Student: The target is a CENP-V/GFA domain-containing protein from Alphaproteobacteria, possibly just one domain of it, and the binder is a nanobody.

Target sequence: MSDSTIHSGGCNCGALRLEARGAPKRVGLCHCQTCRRQSGSAYSAFVVWDRDRVTISGPAHMWRAATEQRHFCPNCGAPVFALDGGPEIEVRLGCLDAAPSGLVPGYELWVGRREHWAVPVEHAAQYPRNRDDGGSPPLSDPVQ

Starting nanobody: EVQLVESGGGLVQAGGSLRLSCVASGITIGDGFYAWYRQPPGNERDWVATIFDGGTKYADSVKGRFTVSRDNAKNTLYLQMNSLEPEDTATYYCWDIIRNIWGQGTLVTVSS

Computed backbone of the complex, before any changes:
Amino acid sequence: MSDSTIHSGGCNCGALRLEARGAPKRVGLCHCQTCRRQSGSAYSAFVVWDRDRVTISGPAHMWRAATEQRHFCPNCGAPVFALDGGPEIEVRLGCLDAAPSGLVPGYELWVGRREHWAVPVEHAAQYPRNRDDGGSPPLSDPVQ
Amino acid sequence: EVQLVESGGGLVQAGGSLRLSCVASGITIGDGFYAWYRQPPGNERDWVATIFDGGTKYADSVKGRFTVSRDNAKNTLYLQMNSLEPEDTATYYCWDIIRNIWGQGTLVTVSS
């Protein structure tokens, strides 16, 4: 049975848009320095879909980071999605039109950089680095 | 009109090689994101390989046997397929990931 749900989103000015079909593969938070600086926030919330489930329209410029290319609207500057050359796409959760989205992070990355005032997401796996970095299991308890 | 047109498919014996081409018109390939996907008979489309500004990536099932490349002067993407196996039989598509433009496909049949 295919999920026909449409998750629409885009940048601030409306020039860069996307639609994601069906349930995402996973939802996460990242506290790494690149995500903090790119978002201008204490962390970035993101949603992962298979790339062929997401339709993108409008202009996107990119900045090549160490592990992925981060795409943003050239008119208003909003970061919208990232690609790493694999079959998946990371969409910035904050770009989804529905707020609240109803999407809940299942994991957090780079948790040693989490701001002390930020409460770990309940039941989310806590990773000291990326999910695939050395295969380390998630921490058993959130870091304050 | 923006188009991607694949060619170079055909019948090949197991262990053989083919090179697929994907010619773009109406756009310049440049350093954009382009992928090869394949659809085996009666099955869903599977990712094969991607070429982008940061390099290339391959599905595990083709790594070491397939090579994706591009020739910007000819505005063409290539998929070099070596050591072909019967399970590589599929219709192969090129895809402009960002613009969401698919080619029409080229059939590759690998006989045992």
């Amino acid at each position: 049975m295919s999920d026909s749900t449409i998750h629409s989103g885009g940048c601030n000015c409306g020039a860069l848009r996307l639609e994601a079909r069906g349930a995402p593969k996973r939802v996460g938070l990242c506290h790494c320095q690149t995500c903090r600086r790119q978002s201008g926030s204490a962390y970035s919330a993101f949603v992962v879909w298979d790339r062929d489930r997401v339709t993108i329209s409008g202009p996107a410029h990119m900045w090549r980071a160490a592990t992925e290319q981060r795409h943003f609207c050239p008119n208003c500057g909003a970061p919208v999605f990232a690609l790493d050359g694999g079959p998946e796409i990371e969409v910035r959760l904050g770009c989804l039109d529905a707020a609240p989205s109803g999407l809940v992070p299942g994991y957090e990355l780079w948790v040693g950089r989490r701001e002390h005032w930020a409460v770990p997401v309940e039941h989310a796996a806590q990773y000291p680095r990326n999910r695939d970095d050395g295969g380390s299991p998630p921490l058993s308890d959130p870091v304050q | 009109e923006v188009q991607l047109v694949e060619s170079g498919g055909g019948l090949v014996q197991a262990g053989g090689s083919l090179r697929l081409s994907c010619v773009a018109s109406g756009i310049t390939i440049g350093d954009g994101f382009y992928a090869w996907y394949r659809q085996p008979p009666g099955n869903e489309r599977d990712w094969v390989a991607t070429i982008f500004d940061g390099g290339t990536k391959y599905a595990d099932s083709v790594k070491g046997r397939f090579t994706v490349s591009r020739d910007n002067a000819k505005n063409t993407l290539y998929l070099q397929m070596n050591s072909l196996e019967p399970e590589d039989t599929a219709t192969y598509y090129c895809w402009d990931i960002i613009r969401n433009i698919w080619g029409q496909g080229t059939l590759v049949t690998v006989s045992s």

Where does the nanobody sit?

Tutor: Across a surface of helix, strands and loops that includes the target's Arg51, Arg64, Gln69 and the stretch from Leu83 to Pro87. Numbering runs sequentially along each chain, with no antibody scheme. Every structure and outcome here is computed, and none is measured.

Student: With glycine in place of Phe33, in CDR1, is binding tightened or loosened?

Tutor: Greatly loosened, by the look of the prediction. The ring rests against the target's Gln69 and Leu83, and without it no reliable complex emerges. Glycine probably leaves that space unfilled.

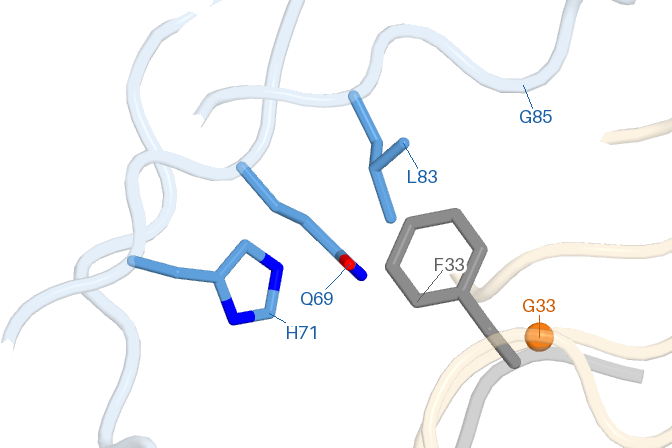
Glycine in place of Phe33 near the target's Gln69 and Leu83, with the old side chain gray, the new orange and target residues blue. Throughout, dashed lines are the polar contacts of just the one model drawn; the text goes by what most predictions agree on, which may be fewer bonds.

Student: Does proline in place of Phe52, in CDR2, compromise binding relative to the parent sequence, our best so far?

Tutor: Yes, severely, in the prediction. Phenylalanine lies against the target's Asp84 and Gly85, whereas this variant cannot be placed with confidence. Proline removes the aromatic face and may also distort the backbone.

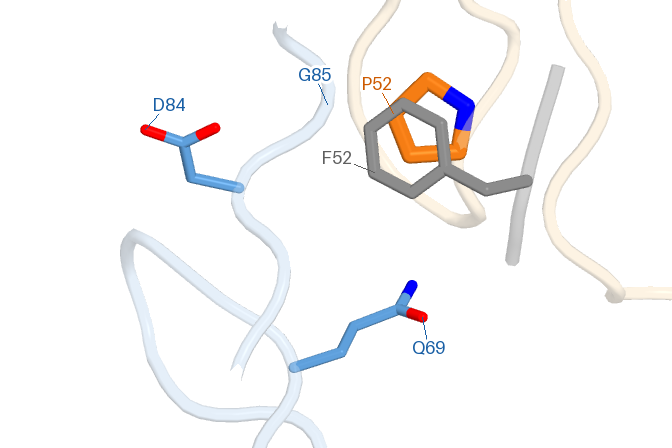
Proline in place of Phe52, with the target's Asp84 and Gly85.

Student: Can you tell me whether lysine in place of Phe52 improves or worsens binding?

Tutor: It is predicted to worsen it sharply, again with no dependable binding arrangement. Despite the target's acidic Asp84 nearby, a flexible, charged chain seems a poor substitute for a flat ring.

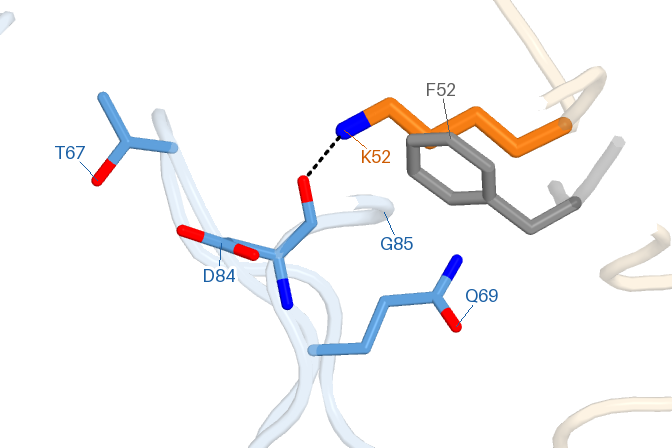
Lysine in place of Phe52, with the target's Asp84 and Gly85.

Student: I'm curious whether glutamate in place of Asn100, in CDR3, leaves the target bound more firmly.

Tutor: Yes, more firmly, as modelled. Asparagine only grazes the target's Thr55. Glutamate settles against it, forms a salt bridge with Arg51 and hydrogen-bonds to the Ile56 backbone, probably thanks to its extra reach and charge. The binder's Phe33 also gains contact with the target's Gly85. Glu100 joins the parent sequence.

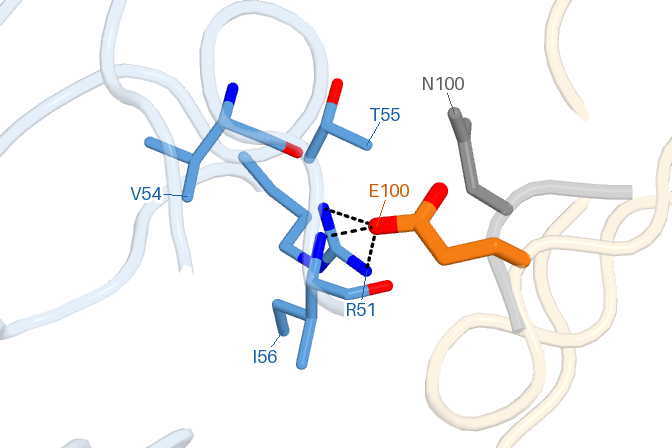
Glutamate in place of Asn100, with the target's Arg51, Thr55 and Ile56.

Student: With tryptophan in place of Phe52, is binding tightened or loosened?

Tutor: Seemingly neither, in the prediction. The larger ring still covers the target's Gly85, though it loses Asp84. Beside proline and lysine, this suggests that an aromatic face is what counts. Phe52 stays.

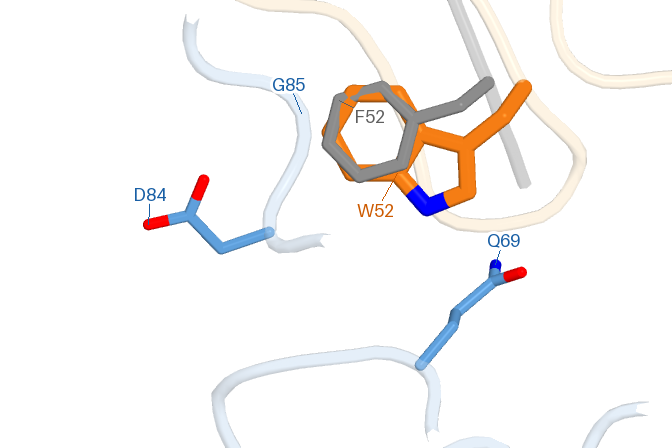
Tryptophan in place of Phe52, with the target's Asp84 and Gly85.

Student: Does alanine in place of Ile98, in CDR3, compromise binding?

Tutor: Yes, the predicted loss is large. Isoleucine only brushes the target's His71, Phe81 and Leu83, yet alanine yields no trustworthy complex. Such light contacts hardly explain that; perhaps the side chain also supports the shape of CDR3.

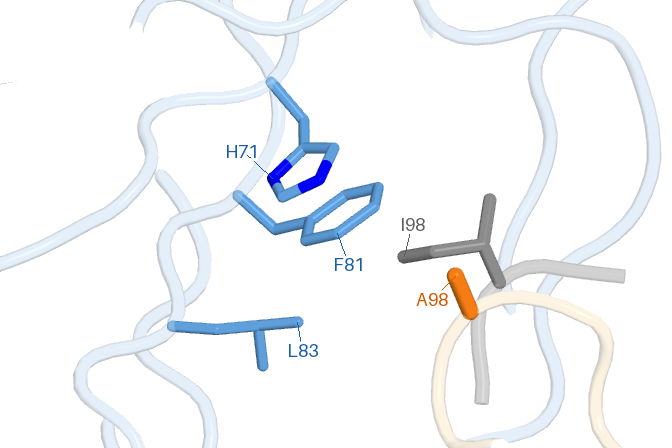
Alanine in place of Ile98, with the target's His71, Phe81 and Leu83.

Student: Can you tell me whether tyrosine in place of Gly54, in CDR2, improves or worsens binding?

Tutor: It worsens predicted binding. Tyrosine presses on the target's Arg64 and Gln69, which glycine scarcely reaches, and the binder's Asp53 gains a hydrogen bond to Gln69. However, the binder's Phe33 and Phe52 lose the target's Gly85 and Asp84, respectively. The added bulk may unseat its neighbours.

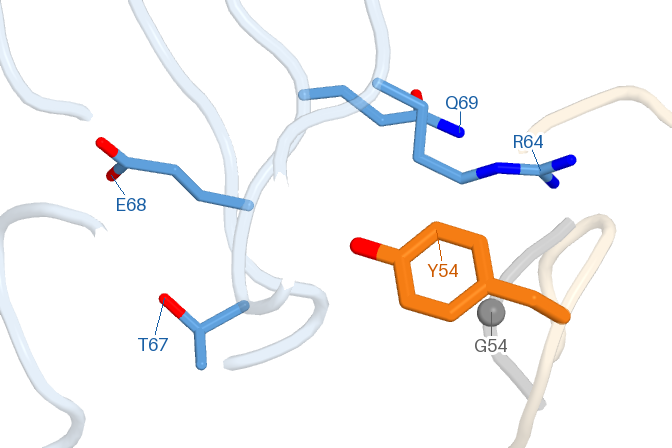
Tyrosine in place of Gly54, with the target's Arg64 and Gln69.

Student: Does methionine in place of Phe33 leave the target bound more firmly than the parent sequence does?

Tutor: Yes, more firmly, by prediction. It meets the same target residues, Gln69, Leu83 and Gly85, while the binder's Phe52 loses the target's Asp84, so the contacts don't explain the gain. A flexible hydrophobic chain may simply fit better. Met33 is carried forward with Glu100.

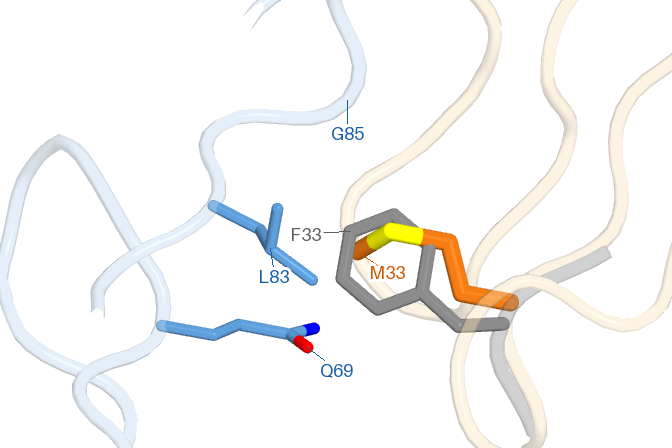
Methionine in place of Phe33, with the target's Gln69, Leu83 and Gly85.

Student: With arginine in place of Glu100, is binding tightened or loosened?

Tutor: Much loosened, the model suggests. Glutamate's links to the target's Arg51, Thr55 and Ile56 give way to a complex too uncertain to interpret. A positive charge probably repels Arg51.

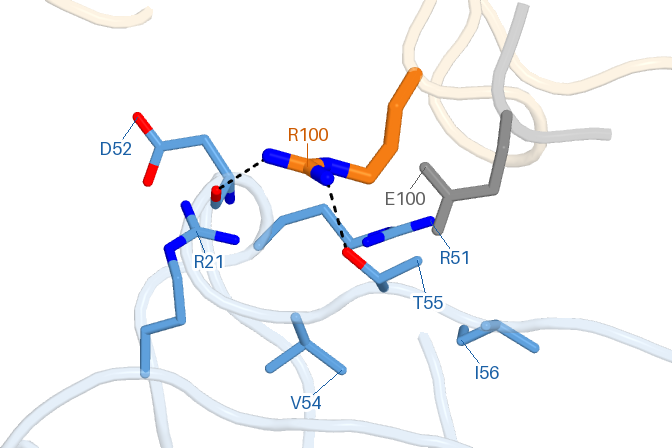
Arginine in place of Glu100, with the target's Arg51, Thr55 and Ile56.

Student: Does histidine in place of Glu100 compromise binding?

Tutor: Yes, heavily, as computed. Histidine merely skims the target's Arg51, and the salt bridge, the Thr55 contact and the Ile56 hydrogen bond all disappear. Its mostly neutral ring apparently cannot stand in for a carboxylate.

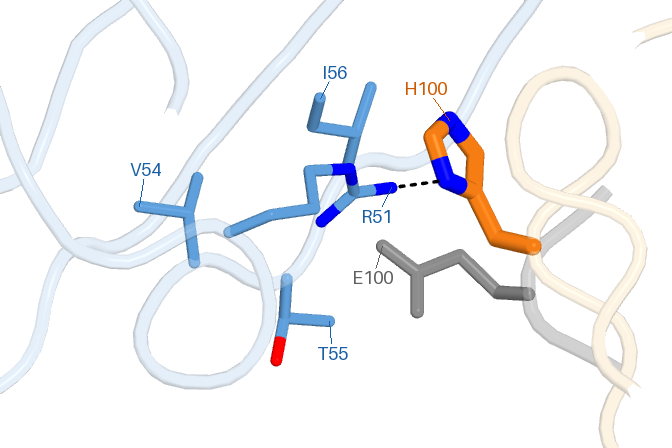
Histidine in place of Glu100, with the target's Arg51, Thr55 and Ile56.

Student: Can you tell me whether tyrosine in place of Glu100 improves or worsens binding?

Tutor: It is expected to worsen it greatly. Tyrosine touches the target's Thr55 and Asp52 and hydrogen-bonds to the Asp52 backbone, but gives up Arg51 and Ile56. The binder's Tyr37 also loses the target's Asp52. The new contacts seem a poor trade, and Glu100 stays.

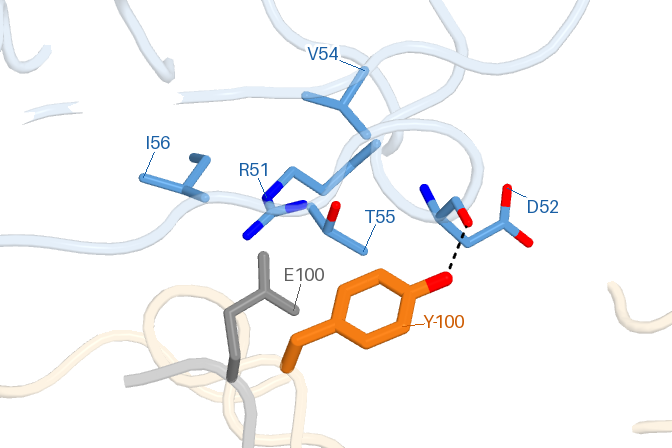
Tyrosine in place of Glu100, with the target's Arg51, Asp52, Thr55 and Ile56.

Student: I'd appreciate your insight on whether isoleucine in place of Thr50, in CDR2, holds the target more firmly.

Tutor: No, far less firmly, in the prediction. Isoleucine touches the target's Gly85 and Gly86 but lacks the hydroxyl with which threonine can hydrogen-bond to the Gly85 backbone. The binder's Trp47 also loses Gly86, and its Lys57 loses a salt bridge to the target's Asp84. This spot seems to need something small and polar.

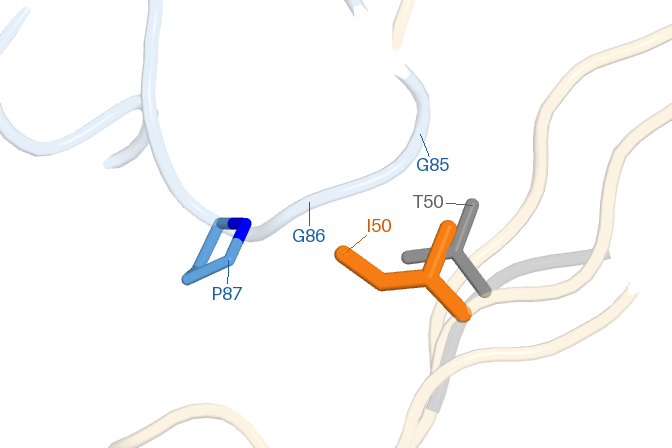
Isoleucine in place of Thr50, with the target's Gly85 and Gly86.

Student: With aspartate in place of Ile97, in CDR3, is binding tightened or loosened?

Tutor: Loosened, going by the model. Aspartate keeps the contact and backbone hydrogen bond with the target's Arg51 and adds a salt bridge, and the binder's Glu100 moves against that arginine too. But the binder's Trp95 loses the target's Arg51 and Asp52, and its Tyr37 loses Asp52. That lost packing probably outweighs the new charge pair.

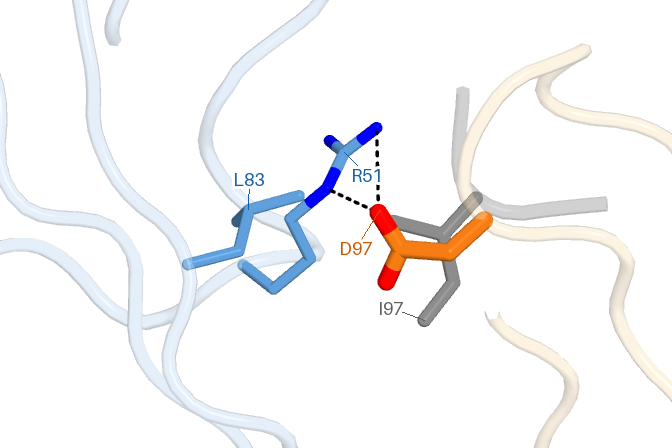
Aspartate in place of Ile97, with the target's Arg51 and Leu83.

Student: Does glutamate in place of Asp53, in CDR2, compromise binding?

Tutor: No, it roughly matches the parent sequence in predicted binding. Aspartate's salt bridge with the target's Arg64 becomes a simple contact, hinting that the bridge contributes little. Asp53 stays.

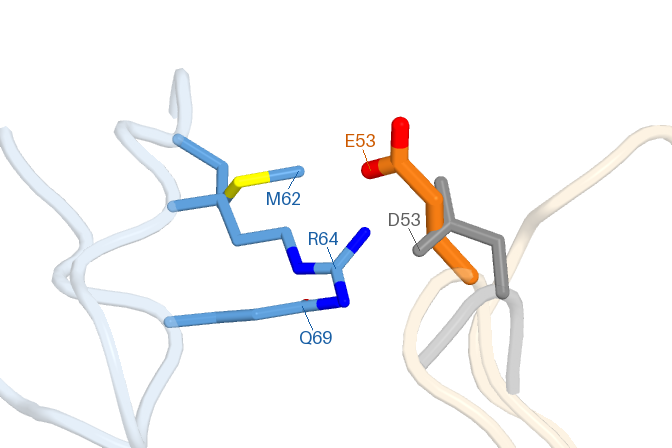
Glutamate in place of Asp53, with the target's Arg64 and Gln69.

Student: Can you tell me whether glycine in place of Asp53 improves or worsens binding?

Tutor: Neither; the prediction looks neutral. Glycine has only faint contact with the target's Arg64 and Gln69, while the binder's Ile98 gains contact with the target's His71. The salt bridge again seems dispensable, and the parent sequence is unchanged.

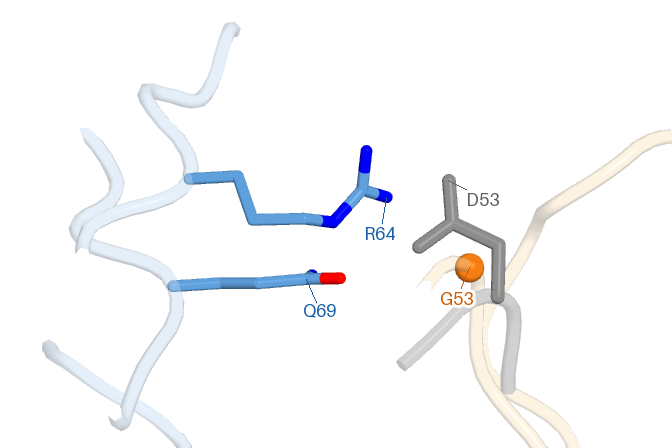
Glycine in place of Asp53, with the target's Arg64 and Gln69.

Student: I'm curious whether tyrosine in place of Asp53 leaves the target bound more firmly.

Tutor: Yes, more firmly, as computed. Aspartate's salt bridge goes, but tyrosine lies along the target's Arg64, Ala65, Glu68 and Gln69 and hydrogen-bonds to the backbones of Ala65 and Glu68. It seems to fill a space the smaller residues leave open. The binder's Asp31 now pairs with the target's Arg64, and the binder's Phe52 and Glu100 gain contact with the target's Asp84 and Arg51, respectively. Tyr53 joins the parent sequence.

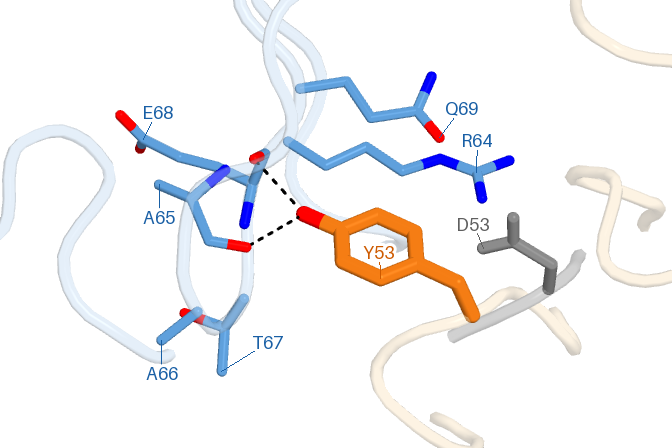
Tyrosine in place of Asp53, with the target's Arg64, Ala65, Glu68 and Gln69.

Student: On this parent sequence, with tryptophan in place of Phe52, is binding tightened or loosened?

Tutor: Apparently neither, in the model. This time both rings contact the target's Asp84 and Gly85, and the larger seems to add nothing. Phe52 remains.

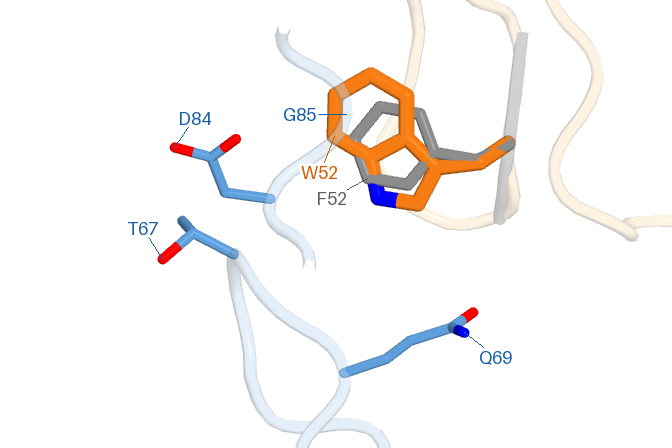
Tryptophan in place of Phe52, with the target's Gln69, Asp84 and Gly85.

Student: Which design comes out best overall?

Tutor: The one carrying Met33, Tyr53 and Glu100. Its predicted binding is far better than the starting nanobody's, and its interface is modelled with confidence.

Final sequence: EVQLVESGGGLVQAGGSLRLSCVASGITIGDGMYAWYRQPPGNERDWVATIFYGGTKYADSVKGRFTVSRDNAKNTLYLQMNSLEPEDTATYYCWDIIREIWGQGTLVTVSS

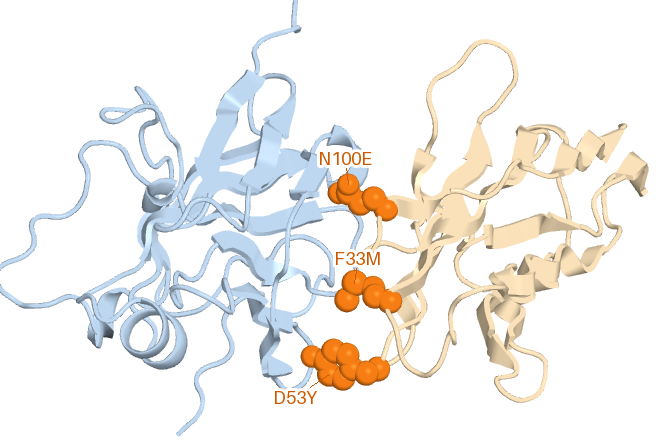
The whole final complex, with the target pale blue, the binder pale orange and side chains that differ from the start as orange spheres.

Student: So what does this target want from a binder?

Tutor: Around the target's Arg51, the predictions favor glutamate at binder position 100, reaching on to the target's Thr55 and Ile56, with the binder's Trp95 and Ile97 packed alongside and Ile98 retained. Against the target's Gln69 and Leu83, they favor hydrophobic bulk at binder position 33, methionine over phenylalanine. The target's Asp84 and Gly85 suit an aromatic ring at binder position 52 and hydrogen bonds from the binder's Thr50 and Lys57. The target's stretch from Arg64 to Gln69 suits tyrosine at binder position 53.

On the binder, the predictions argue against stripping the side chains at 33 or 98, proline or lysine at 52, isoleucine at 50, tyrosine at 54, aspartate at 97, and arginine or a ring at 100. An added contact or salt bridge is no guarantee of a predicted gain, especially when neighbouring residues lose their own.